Editing a nanobody against a phage protein

The target, a phage protein from bacteria (possibly one domain of it): MKRKPKYSESWRERAADLQIKIEAAILLAAAYPGDESWLYRTHNWVCEVAEGHAPEWWSDLDCEAVLPREEKRVHLFTEAQMMRGRSHKLVALSVTP

The starting binder, a nanobody: QVQLQESGGGLVQAGGSLRLSCAASGRTSDITGIGWFRQAPGKEREFVATVLDKGDVLVYADFVKGRFTLSRDNAKNMVYLQMNSLKPEDTAVYYCGALANYRYRGEYDDSIYWGQGTQVTVSS

Co-folded model of the target and the binder:
């Protein structure tokens, strides 16, 4: 019997959106040399949160503390990679949910 | 565990079109996205476009939007890059790359697989 997560469906959906952004960031970053191990680790646990498989102690409060911070980190990384690949133009990576 | 094969490259006049194909085989069920990249001699590899399995998300580098169109055939694990209005500066080896995310004992393990590339040469 699967245990119901102690965090809301809206947080699970938000984690799923972050998962997509991380996957886009990984593929974008594959163009350029760099150490992306943090991005892979972040992808791994975000997938668990999105599927409702976070540790049993993980709650709405943990989502609120962690997911917005990681969203910002991934966003800033993606922007930096876009600037690196677009040395003569400002470019936004277009990702739709 | 995943093999990628590009095809469709060649020599074309400026203003012309080419359609590149990326065929994925092997353990394709765990592929979460396939992207196109290019590298011209003496330049860094650059991102061109990617398609993500979830949500039919398409991502383009801004400089290729409007000229290149990415599509896929999920039944055949094929991703296509239609390149129109080609310019000499599009000359490069084009690679497809795939992100696979394997779930093992409750953990994900990411891997990136590369094809061998296909040459696109655009003459003036």
């Amino acid at each position: 019997m699967k245990r119901k997560p102690k965090y809301s469906e809206s947080w699970r959906e938000r984690a799923a959106d972050l998962q997509i952004k991380i996957e886009a960031a990984i593929l974008l970053a594959a163009a350029y040399p760099g150490d992306e191990s943090w991005l892979y680790r972040t992808h791994n646990w975000v997938c668990e949160v999105a599927e409702g498989h976070a540790p049993e102690w993980w709650s709405d409060l943990d989502c609120e503390a962690v997911l917005p911070r990681e969203e910002k980190r991934v966003h800033l990384f993606t922007e930096a990679q876009m600037m690196r690949g677009r040395s003569h133009k400002l470019v936004a990576l277009s990702v739709t949910p | 565990q995943v093999q990628l094969q590009e095809s469709g490259g060649g020599l074309v006049q400026a203003g012309g079109s080419l359609r590149l194909s990326c065929a994925a085989s092997g353990r394709t069920s765990d592929i979460t996205g396939i992207g196109w990249f290019r590298q011209a001699p003496g330049k860094e590899r650059e991102f061109v476009a990617t398609v993500l399995d979830k949500g039919d998300v398409l991502v383009y580098a801004d400089f290729v939007k409007g000229r290149f169109t990415l599509s896929r055939d999920n039944a055949k694990n094929m991703v296509y890059l239609q390149m129109n209005s080609l310019k000499p500066e599009d000359t490069a080896v084009y690679y497809c790359g795939a992100l696979a995310n394997y779930r093992y004992r409750g953990e994900y393990d990411d891997s990136i697989y590369w094809g061998q590339g296909t040459q696109v040469t655009v003459s003036s």

The site is largely helical. Target residues I20, A24, I26, L27, L28, A30 and A31 form a hydrophobic surface beside acidic E23, while Y40, H43, N44, C47 and E48 offer a more polar patch. All structures and binding changes here are a computer model's predictions, not observations. Both chains are numbered sequentially, without an antibody numbering scheme. Each variant edits the incumbent, the best binder so far, and is compared with it.

1. Q: Binder V57 touches target I20, R103 pairs with target E48 and E51 and hydrogen-bonds to H53, and E107 grazes target N44. What do V57F, R103Y and E107P do? A: They are predicted to be strongly deleterious. F57 keeps its contact, but Y103 and P107 find no steady partner, and binder Y108 leaves target N44 and C47. Losing the salt bridges plausibly contributes, though no edit is isolated.

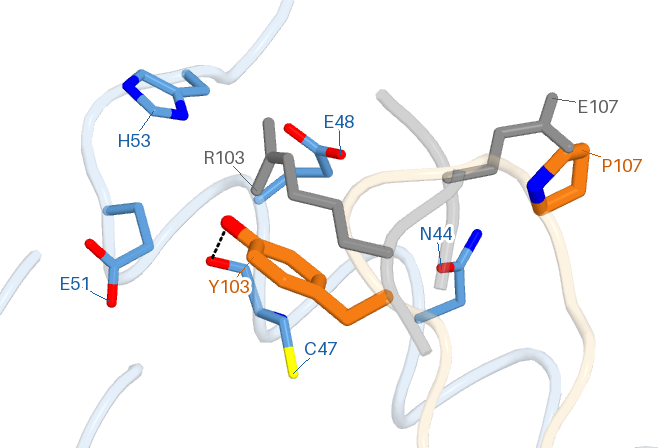
R103Y and E107P near target N44, C47, E48, E51 and H53, with old side chains gray, new ones orange and target residues blue. These views use one predicted model apiece and draw its polar contacts as dashes; only those that persist from model to model count as bonds in the text.

2. Q: How do T32R, V57T and N101R fare, replacing residues that touch target E23, I20 and H43, respectively? A: The set is predicted to be beneficial and becomes the incumbent. R32 forms a salt bridge with target E23, R101 hydrogen-bonds to target H43 and N44, and T57 only brushes I20. The new polar bonds may outweigh those lost by binder R103 and Y108.

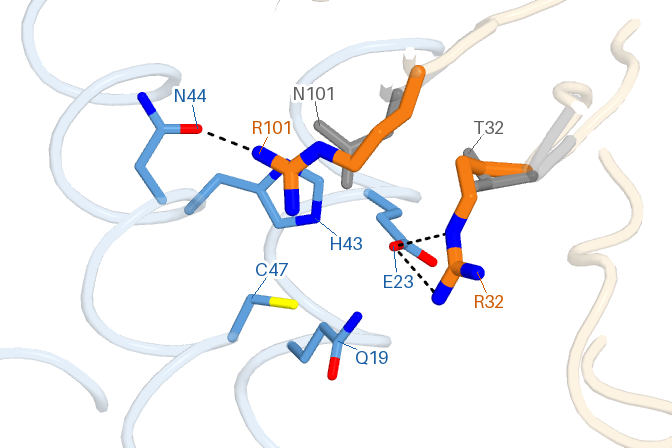
N101R and T32R with target Q19, E23, H43, N44 and C47.

3. Q: In CDR2, L52 rests on target I20, E23 and A24. What about L52I? A: This edit is predicted to be beneficial and is carried forward. I52 has the same partners, and binder T50 now reaches target L27. Branching nearer the backbone may seat the loop more snugly against the helix.

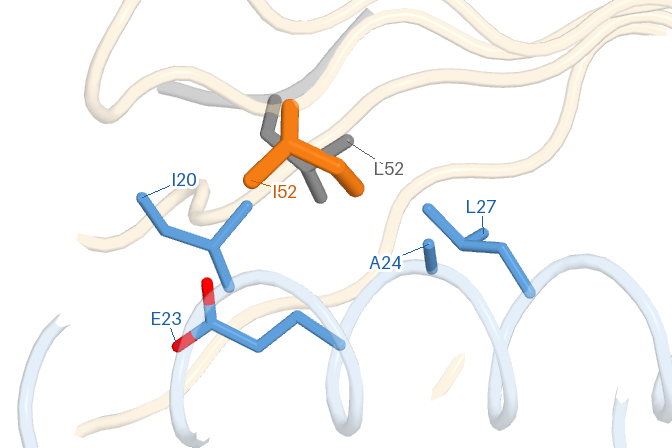
L52I with target I20, E23, A24 and L27.

4. Q: Binder K54 touches target A16 and I20, L99 covers target E23, I26 and L27, and Y108 meets target N44 and E48. What follows from K54Q, L99W and Y108K? A: The prediction is strongly deleterious. The model cannot place the binder reliably, so there are no contacts to interpret. Tryptophan may be too bulky for the central position 99.

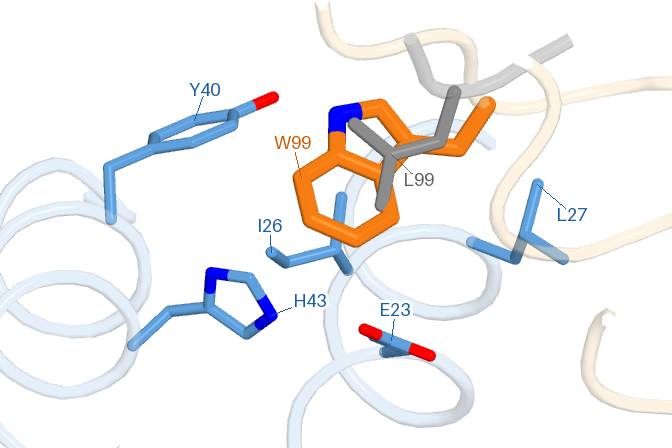
L99W with target E23, I26, L27, Y40 and H43.

5. Q: G35, in CDR1, is only marginally in contact with target L27. How does G35I do? A: It is predicted to be deleterious. I35 packs against L27, but binder F37 loses target L27 and A30, and T50 also loses L27. The added side chain seems to displace useful neighbours.

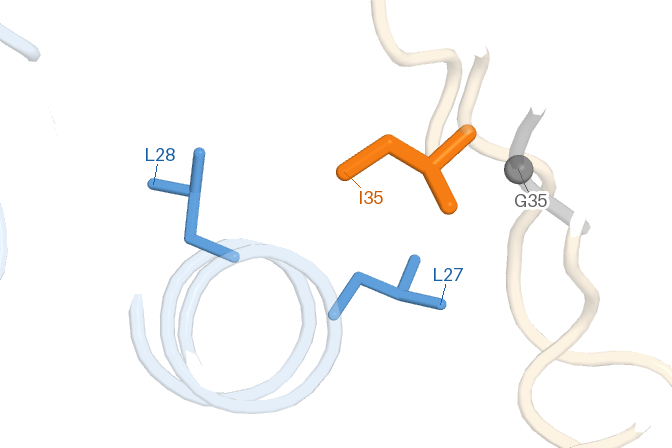
G35I with target L27 and L28.

6. Q: What of G35D, I52Y and T57S, where G35 skims target L27, I52 covers target I20, E23 and A24, and T57 touches I20? A: Together they are predicted to be strongly deleterious, and no reliable binding arrangement emerges. A charge beside leucine or a large ring at 52 could each disrupt the fit.

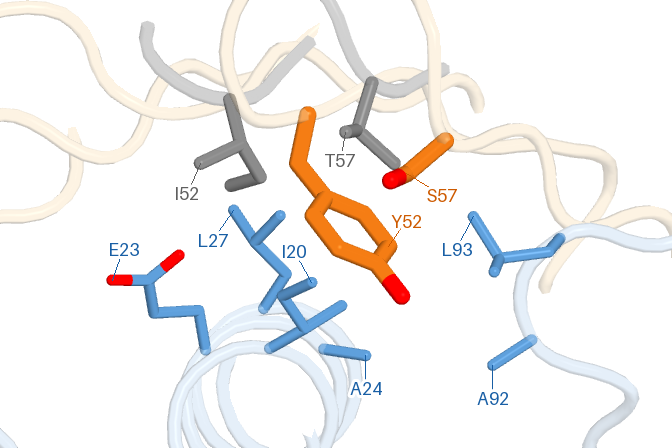
I52Y and T57S with target I20, E23, A24, L27, A92 and L93.

7. Q: Binder I34 and G97 lightly touch target L27, and D110 lies on target Y40. What happens with I34Y, G97I and D110L? A: The variant is predicted to be deleterious. I97 packs against L27 and L110 adds target H43, while Y34 stays peripheral. However, binder K54 loses target I20, L99 loses I26, and binder E44 loses its salt bridge to target R84. New bulk may unsettle existing contacts.

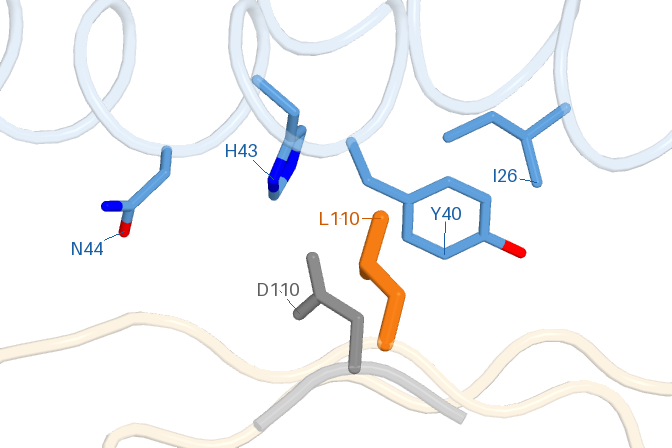
D110L with target I26, Y40, H43 and N44.

8. Q: A98, in CDR3, grazes target L27. What is the effect of A98F? A: The predicted effect is deleterious. The ring finds no steady partner, and the salt bridge from binder E44 to target R84 disappears. It may disturb the loop's base, although the contacts reveal little.

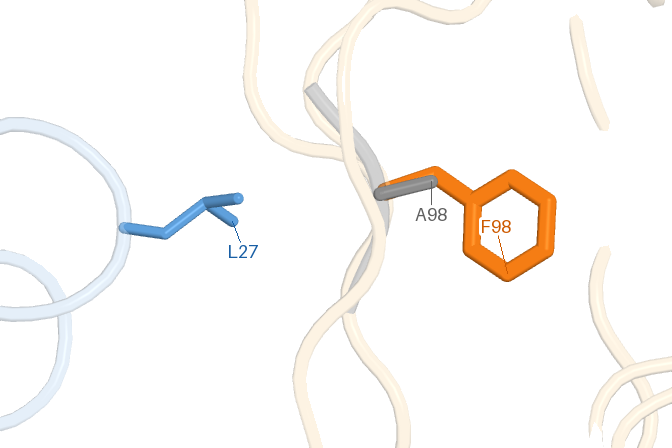
A98F with target L27.

9. Q: Binder R32 pairs with target E23, D109 has no steady partner, and D110 touches target Y40. How do R32L, D109V and D110S compare? A: They are predicted to be beneficial, giving a new incumbent. L32 touches E23 without a salt bridge, V109 remains unengaged, and S110 keeps Y40. Binder R101 moves from target H43 to C47 and now pairs with E48, which binder R103 releases. Shedding negative charge near an acidic surface may help, but the edits share the credit.

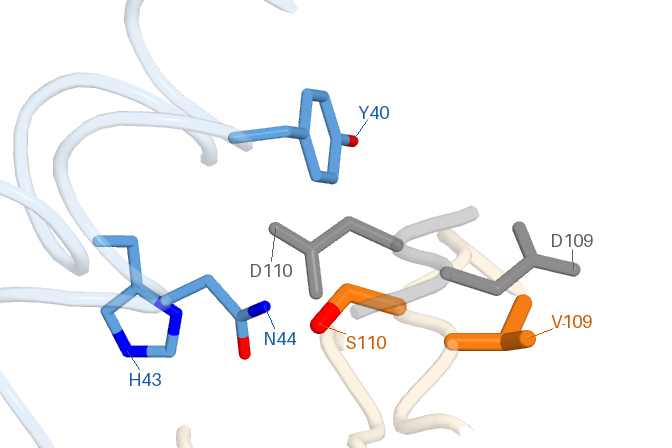
D110S and D109V with target Y40, H43 and N44.

10. Q: T50, in CDR2, sits against target L27. What does T50R do? A: It is predicted to be strongly deleterious. R50 touches target A24 instead, and although binder K54 gains a hydrogen bond to target Q19, I52 and T57 lose target I20 and F47 loses target M82. A long, charged side chain probably fits this hydrophobic spot poorly.

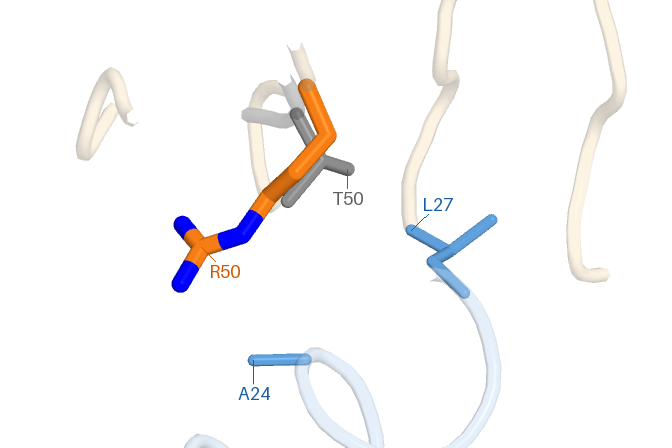
T50R with target A24 and L27.

11. Q: Binder R101 engages target N44, C47 and E48, Y108 now just brushes N44 and E48, and I112 touches target A30. What about R101P, Y108V and I112F? A: The combination is predicted to be deleterious. F112 adds target L27 and V108 stays marginal, but P101 has no steady contact. Proline cannot supply arginine's hydrogen bond or charge, a likely cost.

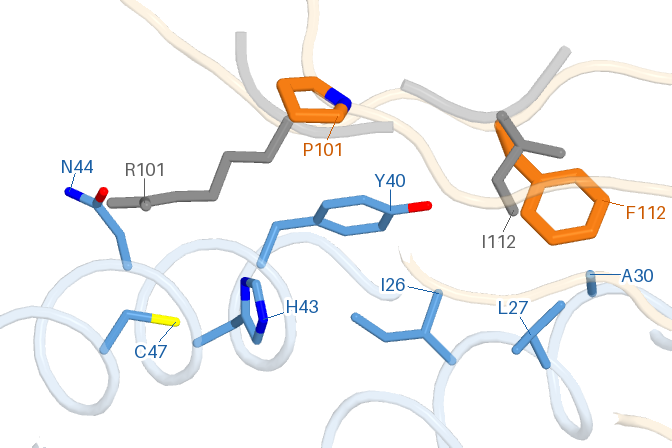
I112F and R101P with target I26, L27, A30, Y40, H43, N44 and C47.

12. Q: I52 covers target I20, E23 and A24, L99 covers target E23, I26 and L27, and I112 meets target A30. How do I52L, L99Y and I112T fare? A: The model predicts a strongly deleterious change. L52 keeps its partners, Y99 trades E23 for target Y40 and H43, and T112 only grazes A30 and Y40. Undoing L52I and loosening the grip on A30 may both hurt; the ring's extra reach does not rescue the variant.

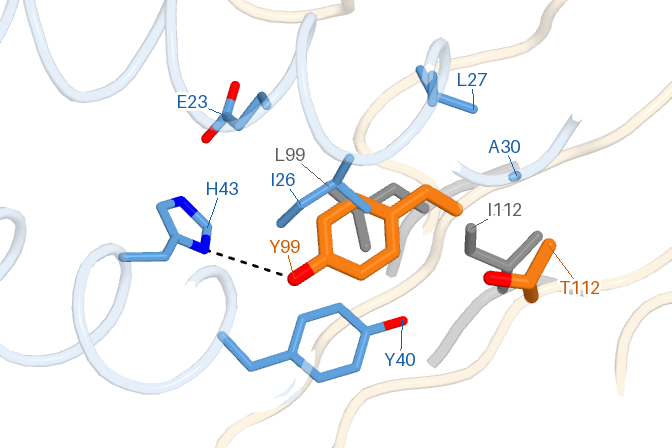
L99Y and I112T with target E23, I26, L27, A30, Y40 and H43.

13. Q: What comes of L32H, R101N and I112M, given that L32 touches target E23, R101 engages target N44, C47 and E48, and I112 touches target A30? A: These edits are predicted to be deleterious. H32 hydrogen-bonds to target Q19 and E23, and M112 spreads onto target I26, L27 and Y40. N101 still bonds to N44 but gives up C47 and the E48 salt bridge, which may outweigh the gains.

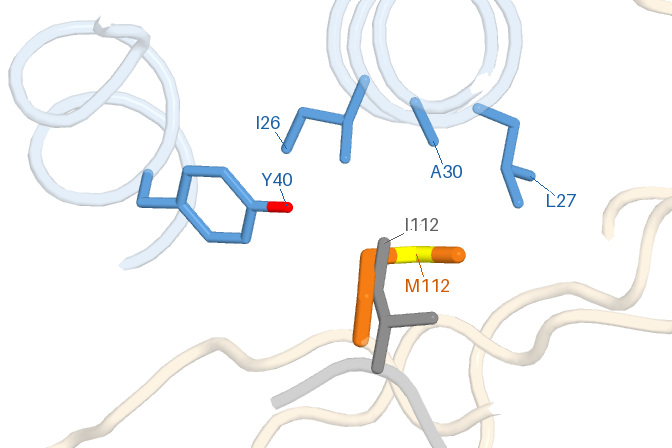
I112M with target I26, L27, A30 and Y40.

14. Q: Y108, in CDR3, makes glancing contact with target N44 and E48. What does Y108R do? A: It is predicted to be neutral, and the incumbent stays. R108 merely brushes N44 and forms no salt bridge with E48. This position seems too peripheral here for the added charge to matter.

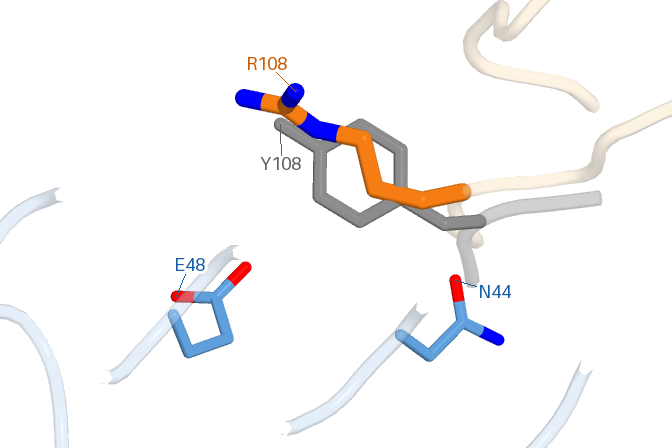
Y108R with target N44 and E48.

15. Q: G33, in CDR1, skims target L27. How does G33D fare? A: The predicted result is deleterious. D33 touches L27 but lies close to the like charge of target E23. The binder shifts, with L99 losing L27 and F47 losing target M82. Repulsion is a likely cause.

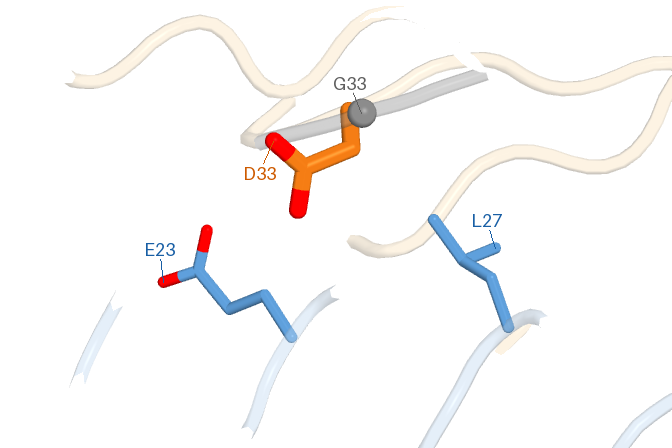
G33D with target E23 and L27.

16. Q: R101 hydrogen-bonds to target N44, rests on C47 and pairs with E48. What happens with R101L alone? A: It is predicted to be deleterious. L101 touches only target H43. This single edit suggests that arginine's reach and charged tip suit the polar patch better than a short hydrocarbon does.

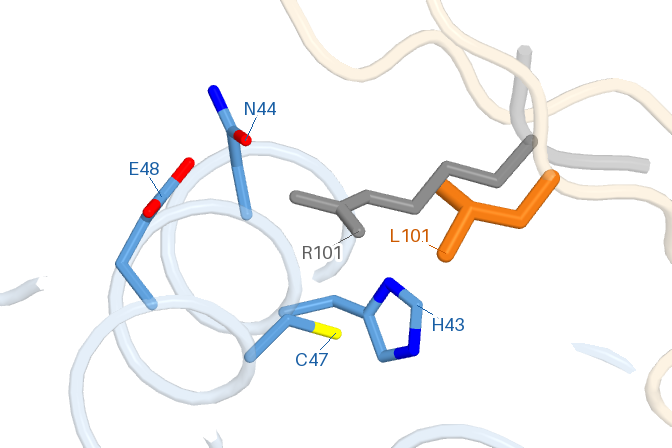
R101L with target H43, N44, C47 and E48.

17. Q: Binder I52 covers target I20, E23 and A24, G55 grazes I20, and R101 engages target N44, C47 and E48. What do I52V, G55Y and R101M bring? A: They are predicted to be deleterious. V52 loses I20, Y55 has no steady partner, and binder K54 leaves target Q19 and I20. M101 touches target H43 and C47 without polar bonds, suggesting that length alone cannot replace arginine.

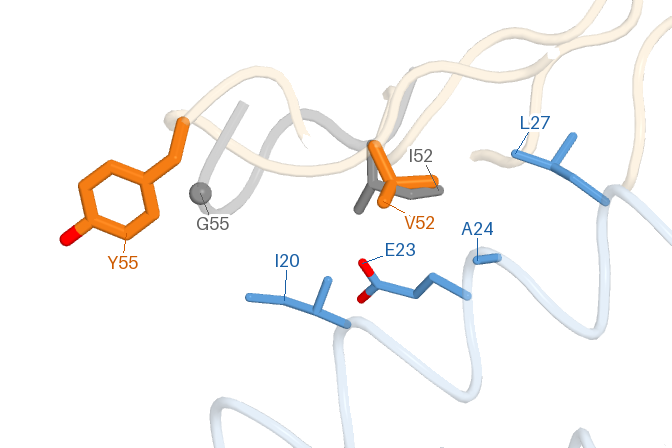
I52V and G55Y with target I20, E23, A24 and L27.

18. Q: With I52 on target I20, E23 and A24, G97 skimming target L27, and S110 on target Y40, how do I52V, G97D and S110R do? A: The variant is predicted to be strongly deleterious. V52 keeps its partners, and R110 hydrogen-bonds to target H43 and N44, but binder R101 loses N44 and D62 loses its salt bridge to target R86. D97 sits near hydrophobic target L27 and A30, where its charge is probably costly.

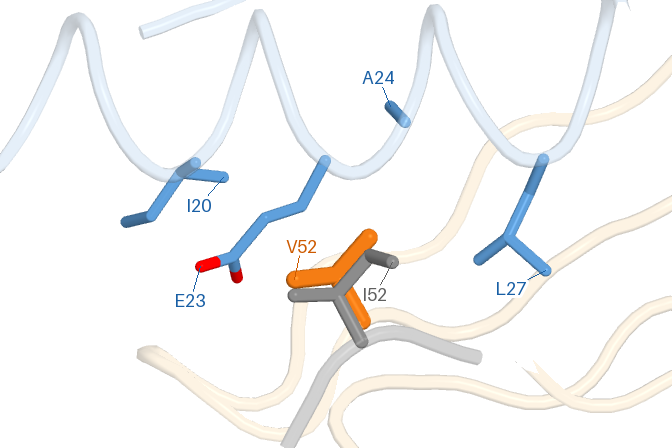
I52V with target I20, E23, A24 and L27.

19. Q: T50 touches target L27, L99 covers target E23, I26 and L27, and Y108 brushes target N44 and E48. What about T50S, L99V and Y108M? A: The outcome is predicted to be deleterious. S50 keeps L27 and M108 remains marginal, but V99 loses E23, binder I112 loses target A30, and F47 loses target M82. The smaller side chains may leave the interface underfilled.

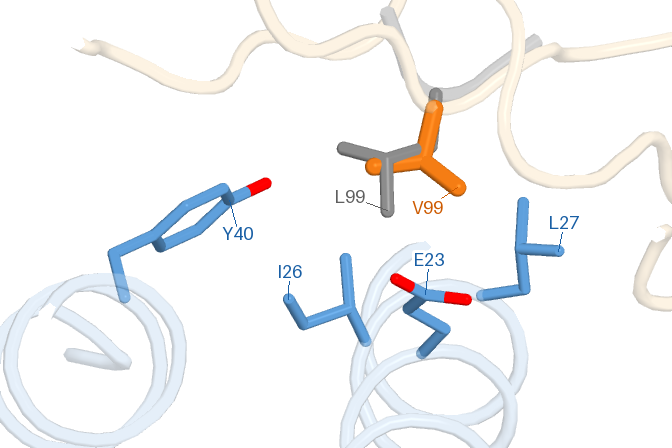
L99V with target E23, I26, L27 and Y40.

The best design overall is variant 9, which differs from the start by T32L, L52I, V57T, N101R, D109V and D110S. It has a confidently modelled interface and is predicted to bind far better than the starting nanobody.

Its sequence: QVQLQESGGGLVQAGGSLRLSCAASGRTSDILGIGWFRQAPGKEREFVATVIDKGDTLVYADFVKGRFTLSRDNAKNMVYLQMNSLKPEDTAVYYCGALARYRYRGEYVSSIYWGQGTQVTVSS

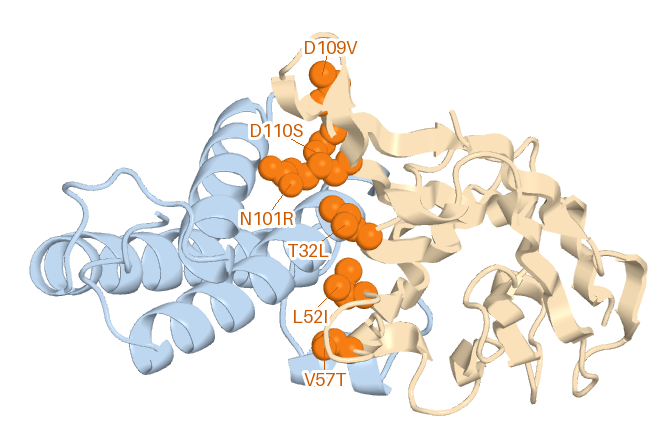
The final complex, with the target pale blue, the binder pale orange and side chains that differ from the start as orange spheres.

The predictions favor a close, mostly hydrophobic fit around target L27. Binder I52 covers target I20, E23 and A24, with L32 also on E23, while T50 and L99 meet L27. Framework residues F37, R45, F47 and W114, together with I112, extend the cover over target L28, A30 and A31. Isoleucine is preferred to leucine at 52, and every variant replacing L99 is predicted to bind less well, though always alongside other edits.

Around this core, the predictions favor arginine at binder position 101, reaching target N44, C47 and E48, and retain salt bridges from binder E44 and D62 to target R84 and R86. Uncharged V109 and S110 are favored as a set with L32, and position 108 tolerates tyrosine or arginine. The predictions argue against bulk at binder positions 35 and 98, a long charged residue at 50, and an acid at 33 beside target E23. Extra contacts seem of little value when they displace those already there.